Scientist: The target is a DDE domain-containing transposase of the IS204/IS1001/IS1096/IS1165 family from Bacilli, possibly just one domain.

Its sequence: MPHQHDIRNLIQIQDENIIFQEPMTEEREVKGQAALILHATLTYTPHCCAKCGVVNQDCTIIKNGTQESMITLPFHPFKPFYLCLRKQRFYCRSCGKTFMASTHLVNFNCFIANPLKAGVAFEASRAVSYKDIAERFNISWSSVARFARLAAKERRKGPKSLPAHLSFDEFKYKKGKMAFDYIDAATGQILGIVSGRTQYKITQHFISQYSLKDRQQVQTVTIDMNAGYVSCIRELFPQAKIIIDRFHLVQLINRSFNQTRIQYMNQLKSNSSDQKK

The starting 94-residue minibinder: GDDDDEDDAEVAAMEKLIESGKVSVAEIFAAVLKFKGRRQEKKLLRSLYNRLISKGKSSVQADFMIPIVYLAINTGDPERIEAVQLILESVLNN

Here is the predicted structure of the unmutated complex.
């Protein structure tokens, strides 16, 4: 077999935890049409529980079967094309709940690859009819409309990238309320804010917003000595060296950015389920 | 209209050259790139599929090569295009 990373690069399936299987390709009839099927597995050793955030130590999190998903791929111009992805299910002995291995390739419980969604959004911006887009990508009209609308919302946030050197810190934005932020360690620029500080919320934030390729560009991550999320950070940034720095908070304290972060956190509160309050 | 008819004649000629093996991989990529996102793109890629079959590849092997070429052309990445051209040359020559 060719090298796994070469196959991932050629097909634009950029998740190192996805391993193509033998036989990798198959022709199968799906919905009355001959389709090309690409076979892969998705597995890894989770650093923490996706449900409760507990750190995985000495088999706290164990394998608990697998589940296949058939994921629509946009890459074949004249034949239906699917990824048959066998996802590892995990069981957390601490909280008693299960969770599935995750990938930025698809959102939870979705069967349409995220690169396809990006392609749909691009074509929708070019005044191409939704019918033509739906036919080209082998998806429904309603999916085209949904992805076009979601992409418009994402464009308001701007392009997403990560610098080579990150700094992670907790800060207080209200009495008794804490948030977790990440900062370009070279410039002091705040790159993003996570509305919670559990390992689960940190993991979900980065997996949902940054590809593995983006996270692999990070060379160092600087964190507080007392940070309870070191192992989670190692999983998220596999190429990064972890640097422990007791004085990291000084950069945040010396800036007027407290007002900006407070305003941002208030906006997140108004846009989230907390709005029900 | 008239531009589509001229393009269709050009594509039909290129399809014949692709299937007969009388054009290089670079020429195949240039032709497909010229018609990127249009119905002629599919016709040219089908001609490439047919050439792979005529070179003794299985339908599954030929089918898998098609999305690799399609992605290289539609990403616009010159490094990826060059890499996929080399892979396709190797596949066509055994």
């Amino acid at each position: 077999m060719p090298h796994q990373h070469d196959i991932r690069n050629l097909i634009q399936i950029q998740d190192e935890n996805i391993i193509f299987q033998e036989p990798m390709t198959e022709e199968r009839e799906v919905k009355g049409q001959a389709a090309l099927i690409l076979h892969a597995t998705l597995t890894y050793t989770p650093h923490c529980c996706a449900k409760c955030g507990v750190v995985n130590q000495d088999c706290t999190i164990i394998k608990n079967g697998t589940q296949e998903s058939m994921i629509t791929l946009p890459f074949h111009p004249f034949k239906p094309f699917y990824l048959c992805l066998r996802k590892q299910r995990f069981y957390c002995r601490s909280c008693g709940k299960t969770f599935m291995a995750s990938t930025h390739l698809v959102n939870f419980n979705c069967f349409i690859a995220n690169p396809l969604k990006a392609g749909v959004a691009f074509e929708a911006s070019r005044a191409v009819s939704y019918k033509d887009i739906a036919e080209r990508f082998n998806i429904s009209w309603s999916s085209v409309a949904r992805f076009a609308r979601l992409a418009a919302k994402e464009r308001r946030k701007g392009p997403k990238s990560l610098p080579a050197h990150l700094s992670f810190d907790e800060f207080k934005y209200k009495k008794g309320k804490m948030a977790f932020d990440y900062i370009d360690a070279a410039t002091g620029q705040i790159l993003g804010i996570v509305s919670g500080r559990t390992q689960y919320k940190i993991t979900q934030h980065f997996i949902s917003q940054y590809s593995l390729k983006d996270r692999q560009q990070v060379q160092t991550v600087t964190i507080d000595m007392n940070a309870g999320y070191v192992s989670c950070i190692r999983e998220l940034f596999p190429q990064a060296k972890i640097i422990i720095d007791r004085f990291h908070l000084v950069q945040l304290i010396n800036r007027s950015f407290n007002q900006t972060r407070i305003q941002y956190m208030n906006q997140l509160k108004s846009n989230s389920s907390d709005q029900k309050k | 209209g008239d531009d589509d008819d001229e393009d269709d004649a050009e594509v039909a000629a290129m399809e014949k050259l692709i299937e007969s093996g009388k054009v290089s991989v670079a020429e195949i990529f240039a032709a497909v790139l010229k018609f990127k996102g249009r119905r002629q793109e599919k016709k040219l890629l089908r001609s490439l599929y047919n050439r792979l079959i005529s070179k003794g590849k299985s339908s599954v092997q030929a089918d898998f090569m098609i999305p690799i070429v399609y992605l290289a052309i539609n990403t616009g990445d010159p490094e990826r295009i060059e890499a996929v051209q080399l892979i396709l040359e190797s596949v066509l020559n055994n």

What is the site like?

Colleague: Largely hydrophobic. It includes the target's F75, H76, P77 and F78 loop, helical L10 and I11, and strand residues around T25. The binder's fourth helix makes most of the contact. Every structure and outcome here is a model's unverified prediction, not a measurement.

Scientist: Should I worry about swapping the binder's V to S at position 60 and L to N at 71?

Colleague: Yes, predicted binding is far worse. V60 rests on target T25, and L71 on target I11, Q12 and F75. The mutant has no reliable pose, so either swap could be responsible.

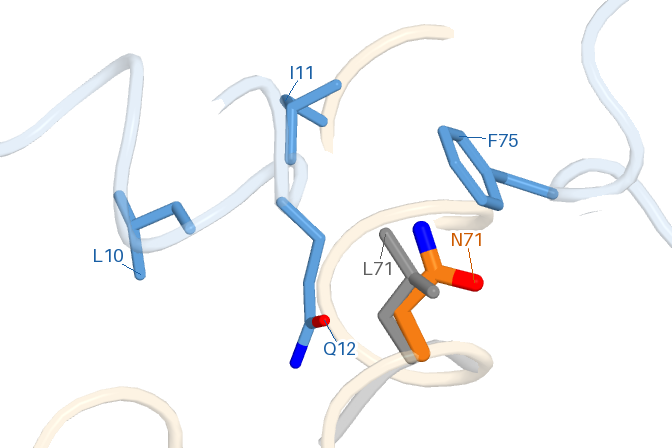
L to N at 71 on the earlier pose, old side chain gray, new orange, and target L10, I11, Q12 and F75 blue. Throughout, dashed lines are the polar contacts of just the one model drawn; the text counts only contacts that most of the models share.

Scientist: Does L to M at 45, L to F at 71 and I to L at 87 retain, exceed or fall short of the binding of the template, our best so far?

Colleague: It is predicted to fall short. M45 adds target F78, but F71 loses target I11 and L87 only grazes target L10. Binder D63 also loses hydrogen bonding to target H76, so the losses may outweigh the gain.

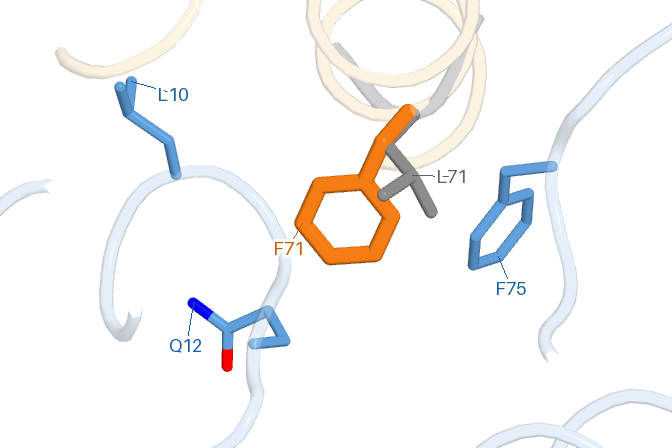
L to F at 71 on the new pose, beside target L10, Q12 and F75.

Scientist: Where does R to W at 46 with L to N at 71 stand?

Colleague: Far behind, by prediction. R46, on the third helix, normally lies against target F78. No dependable pose emerges, and the swaps can't be separated.

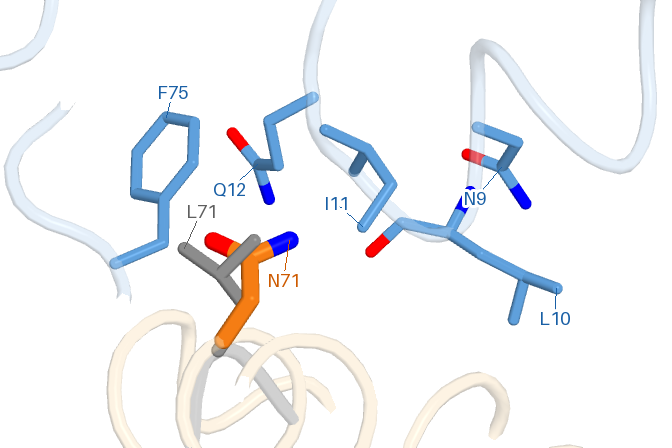
L to N at 71 on the earlier pose, near target I11, Q12 and F75.

Scientist: After D to M at 63 and F to V at 64, does the binder attach better?

Colleague: No, much less well in the model, with no credible pose. D63 hydrogen-bonds to target H76 and salt-bridges target K79, which methionine's side chain cannot do. Valine probably covers less than F64 does across target I11, M24, T25 and L38.

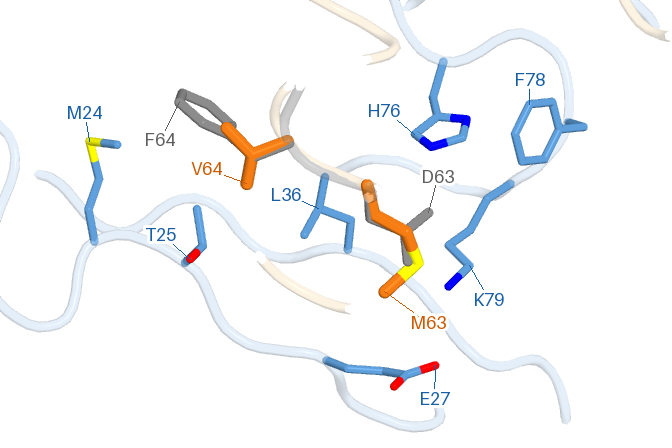
D to M at 63 and F to V at 64 on the earlier pose, near target M24, H76 and K79.

Scientist: Might V to T at 60 with L to H at 71 wreck binding?

Colleague: Yes, it is predicted to worsen greatly. Both put polar groups where hydrocarbon meets target T25, I11 and F75. They may lack partners here, but the pose is too uncertain to tell.

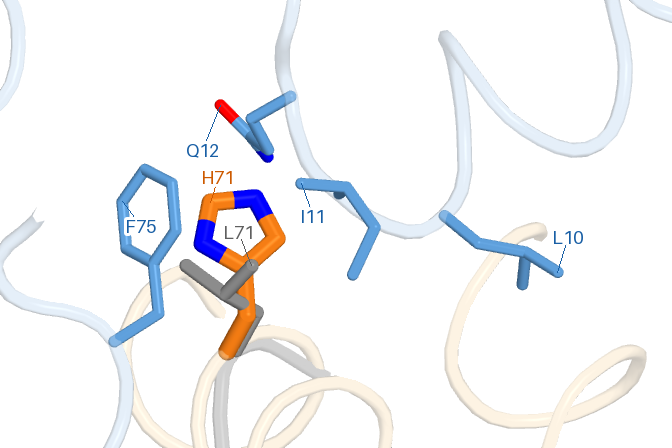
L to H at 71 on the earlier pose, near target I11, Q12 and F75.

Scientist: How does V to I at 60, F to Y at 64 and I to H at 87 compare?

Colleague: It falls far short in the prediction, without a trustworthy pose. The additions might crowd the strand around target T25, or histidine might suit target L10 less than isoleucine does.

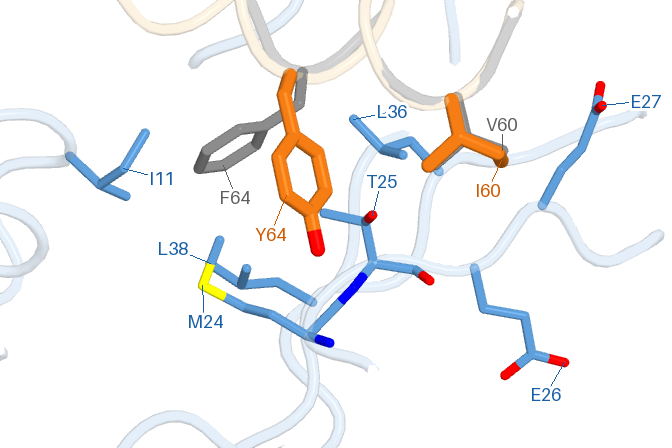
F to Y at 64 and V to I at 60 on the earlier pose, near target M24, T25 and L38.

Scientist: Where does P to Q at 67 with L to N at 71 stand?

Colleague: Ahead in predicted binding, and it becomes the template. Q67 keeps proline's packing on target H76 and F81 and hydrogen-bonds to the target's F75 backbone. N71 hydrogen-bonds to target Q12 and the L10 backbone. Since N71 fares badly alongside P67, removing a helix-straining proline may let it find partners.

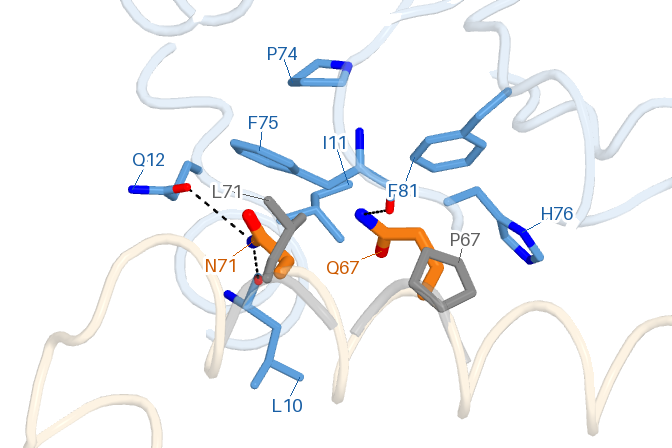
P to Q at 67 and L to N at 71 on the new pose, beside target L10, Q12, F75 and H76.

Scientist: Does it attach better after F to L at 64 and A to L at 83?

Colleague: No, about as before in the model, so the template stays. L64 trades phenylalanine's broad patch for target M1, and binder N71 loses its bond to target Q12. L83, on the fifth helix, newly reaches target L10, perhaps compensating.

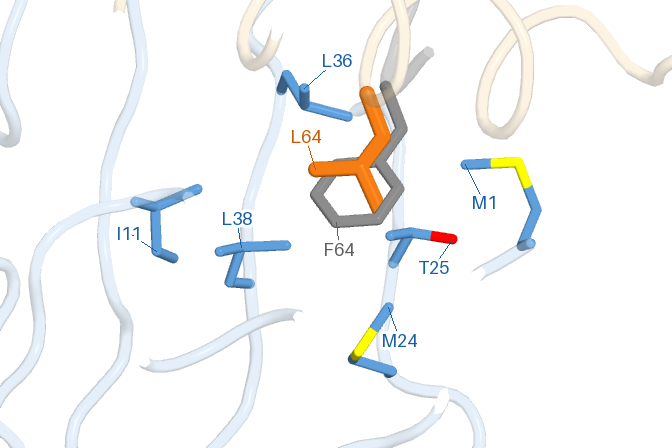
F to L at 64, with target M1, I11, M24 and L38.

Scientist: Should Q to D at 61 and Q to A at 67 worry me?

Colleague: No, they should enhance predicted binding, and both enter the template. The pose shifts, and previously unengaged position 61 brushes target T25. A67 still meets target H76 and F81, though the hydrogen bonds from positions 67 and 71 to the target's F75 and L10 backbones go. The contacts don't explain the gain, but alanine does favor helices.

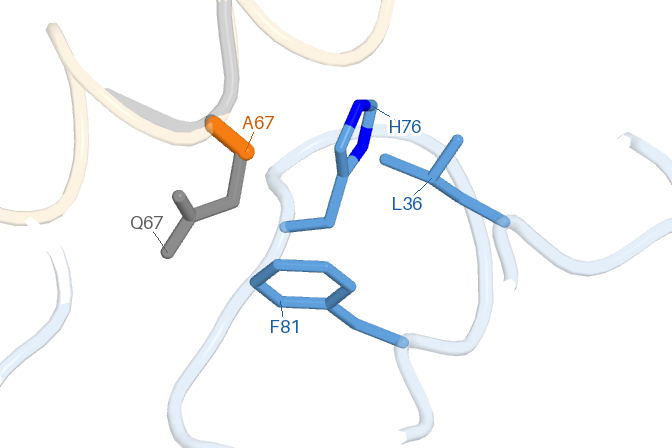
Q to A at 67 on the new pose, beside target L36, H76 and F81.

Scientist: Does F to I at 64 with E to Y at 79 retain the template's binding?

Colleague: It is expected to fall short. In a shifted pose, I64 gains target M1 and I7 but leaves L38. Y79 forfeits glutamate's salt bridge to target R197, and binder Y70 loses its hydrogen bond to target R136. Those polar losses may matter.

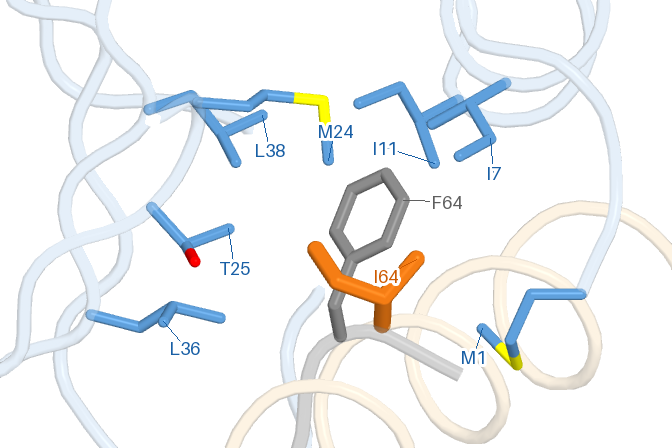
F to I at 64, with target M1, I7, M24 and T25.

Scientist: Where does F to L at 64, I to L at 68 and A to L at 83 stand?

Colleague: Ahead, by prediction, and all three enter the template. L64 keeps only target T25, but L68 adds target I7 to L10, and L83 meets target D6 and L10. Binder R80 and V84 also close on L10, while N71 exchanges target Q12 for the P74 backbone. Fuller burial of that hydrophobic helix plausibly helps, though no swap is isolated.

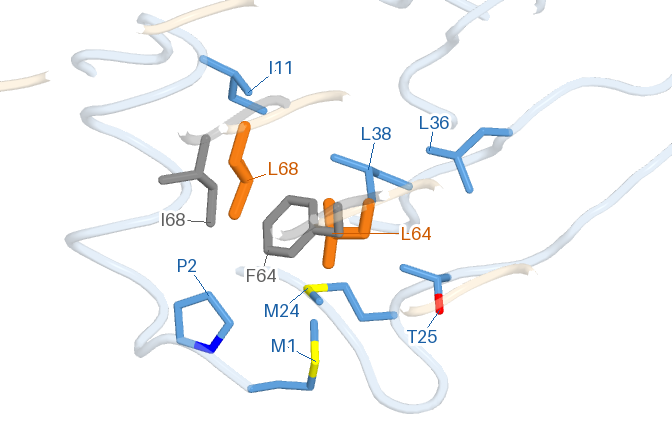
F to L at 64 and I to L at 68, with target I11, M24 and T25.

Scientist: Does R to W at 46 with V to L at 91 attach better?

Colleague: No, predicted attachment is far poorer, with no reliable pose. R46 touches target F78 and V91 has no steady partner, which leaves the cause unclear.

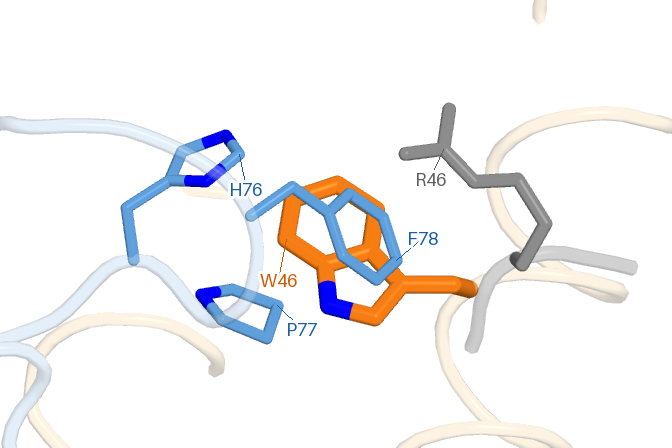
R to W at 46 on the earlier pose, near target H76, P77 and F78.

Scientist: Could R to K at 39 with R to W at 46 hurt?

Colleague: Yes, computed binding worsens greatly, and the pose is uncertain. Position 39 keeps its charge and has no steady target contact in the template, so suspicion falls on tryptophan beside target F78, without proof.

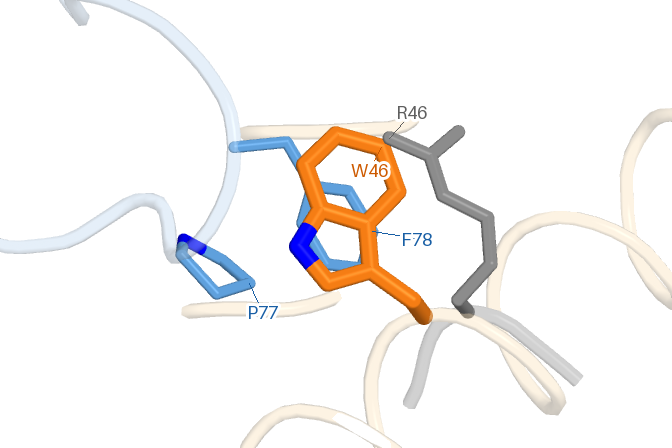
R to W at 46 on the earlier pose, near target P77 and F78.

Scientist: Does R to W at 46 with V to S at 60 retain, exceed or fall short?

Colleague: It roughly retains predicted binding, and the template stays. W46 lies against target F78, so tryptophan can fit. S60 leaves valine's contacts with target E26 and E27, skimming T25 and L36. The smaller residue might let the binder accommodate tryptophan.

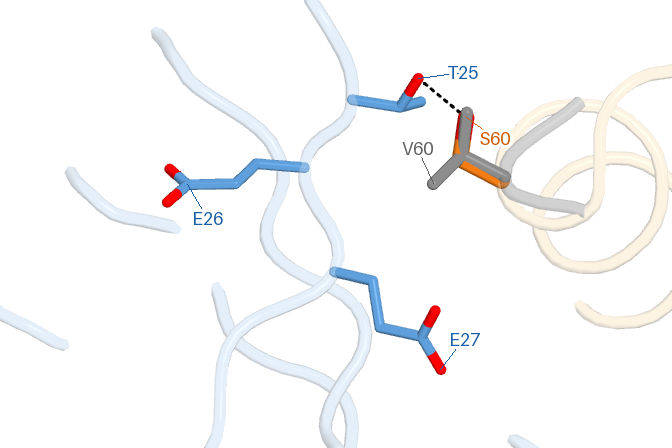
V to S at 60, with target T25, E26 and E27.

Scientist: And where do those two swaps plus L to E at 86 stand?

Colleague: About level with the template in the model, so none is kept. W46 again meets target F78, and S60 hydrogen-bonds to target T25. Neither residue at 86 steadily touches the target, consistent with that swap mattering little.

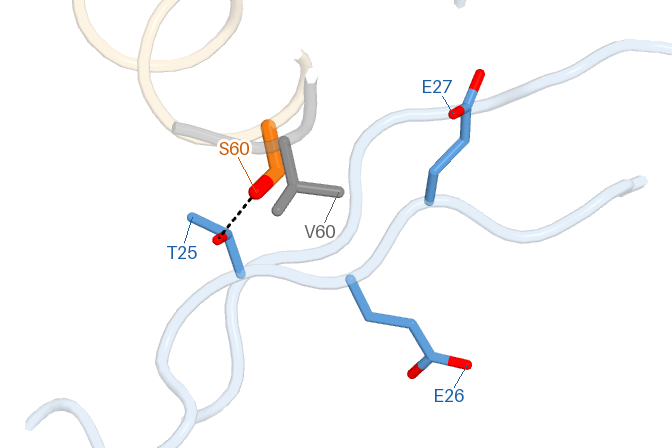
V to S at 60, beside target T25, E26 and E27.

Scientist: Which design is best overall?

Colleague: The one carrying D61, L64, A67, L68, N71 and L83. Its predicted binding is far better than the start's, with a confidently modelled interface.

Its sequence: GDDDDEDDAEVAAMEKLIESGKVSVAEIFAAVLKFKGRRQEKKLLRSLYNRLISKGKSSVDADLMIALVYNAINTGDPERIELVQLILESVLNN

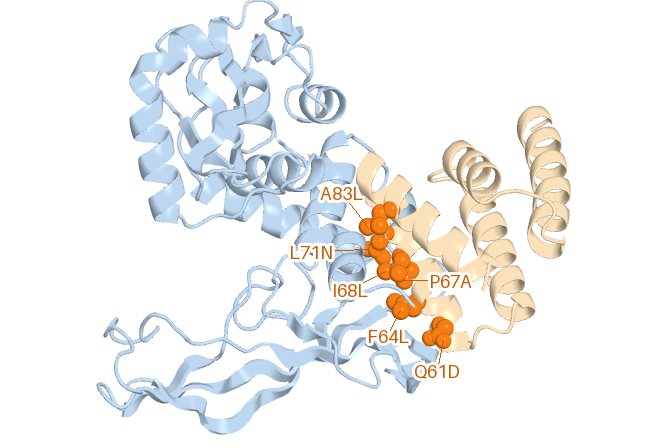
The final complex, target pale blue and binder pale orange, with changed side chains as orange spheres.

Scientist: So what does this target want?

Colleague: The predictions favor hydrophobic cover on two patches. Binder L68, L83, V84 and I87 surround the target's helix near L10, while binder L45, I66, Y70 and the stalk of R46 cover its F75 to F78 loop. They favor aspartate at binder position 63 for target H76 and K79, small helix-friendly alanine at 67, and asparagine at 71 to bond with the loop's backbone. Leucine suffices at 64 in this setting.

They disfavor polar residues at 71 while P67 remains, and tryptophan at 46 while V60 remains. Mutants with valine, tyrosine or isoleucine at 64 also fare worse, although accompanying swaps may share the blame.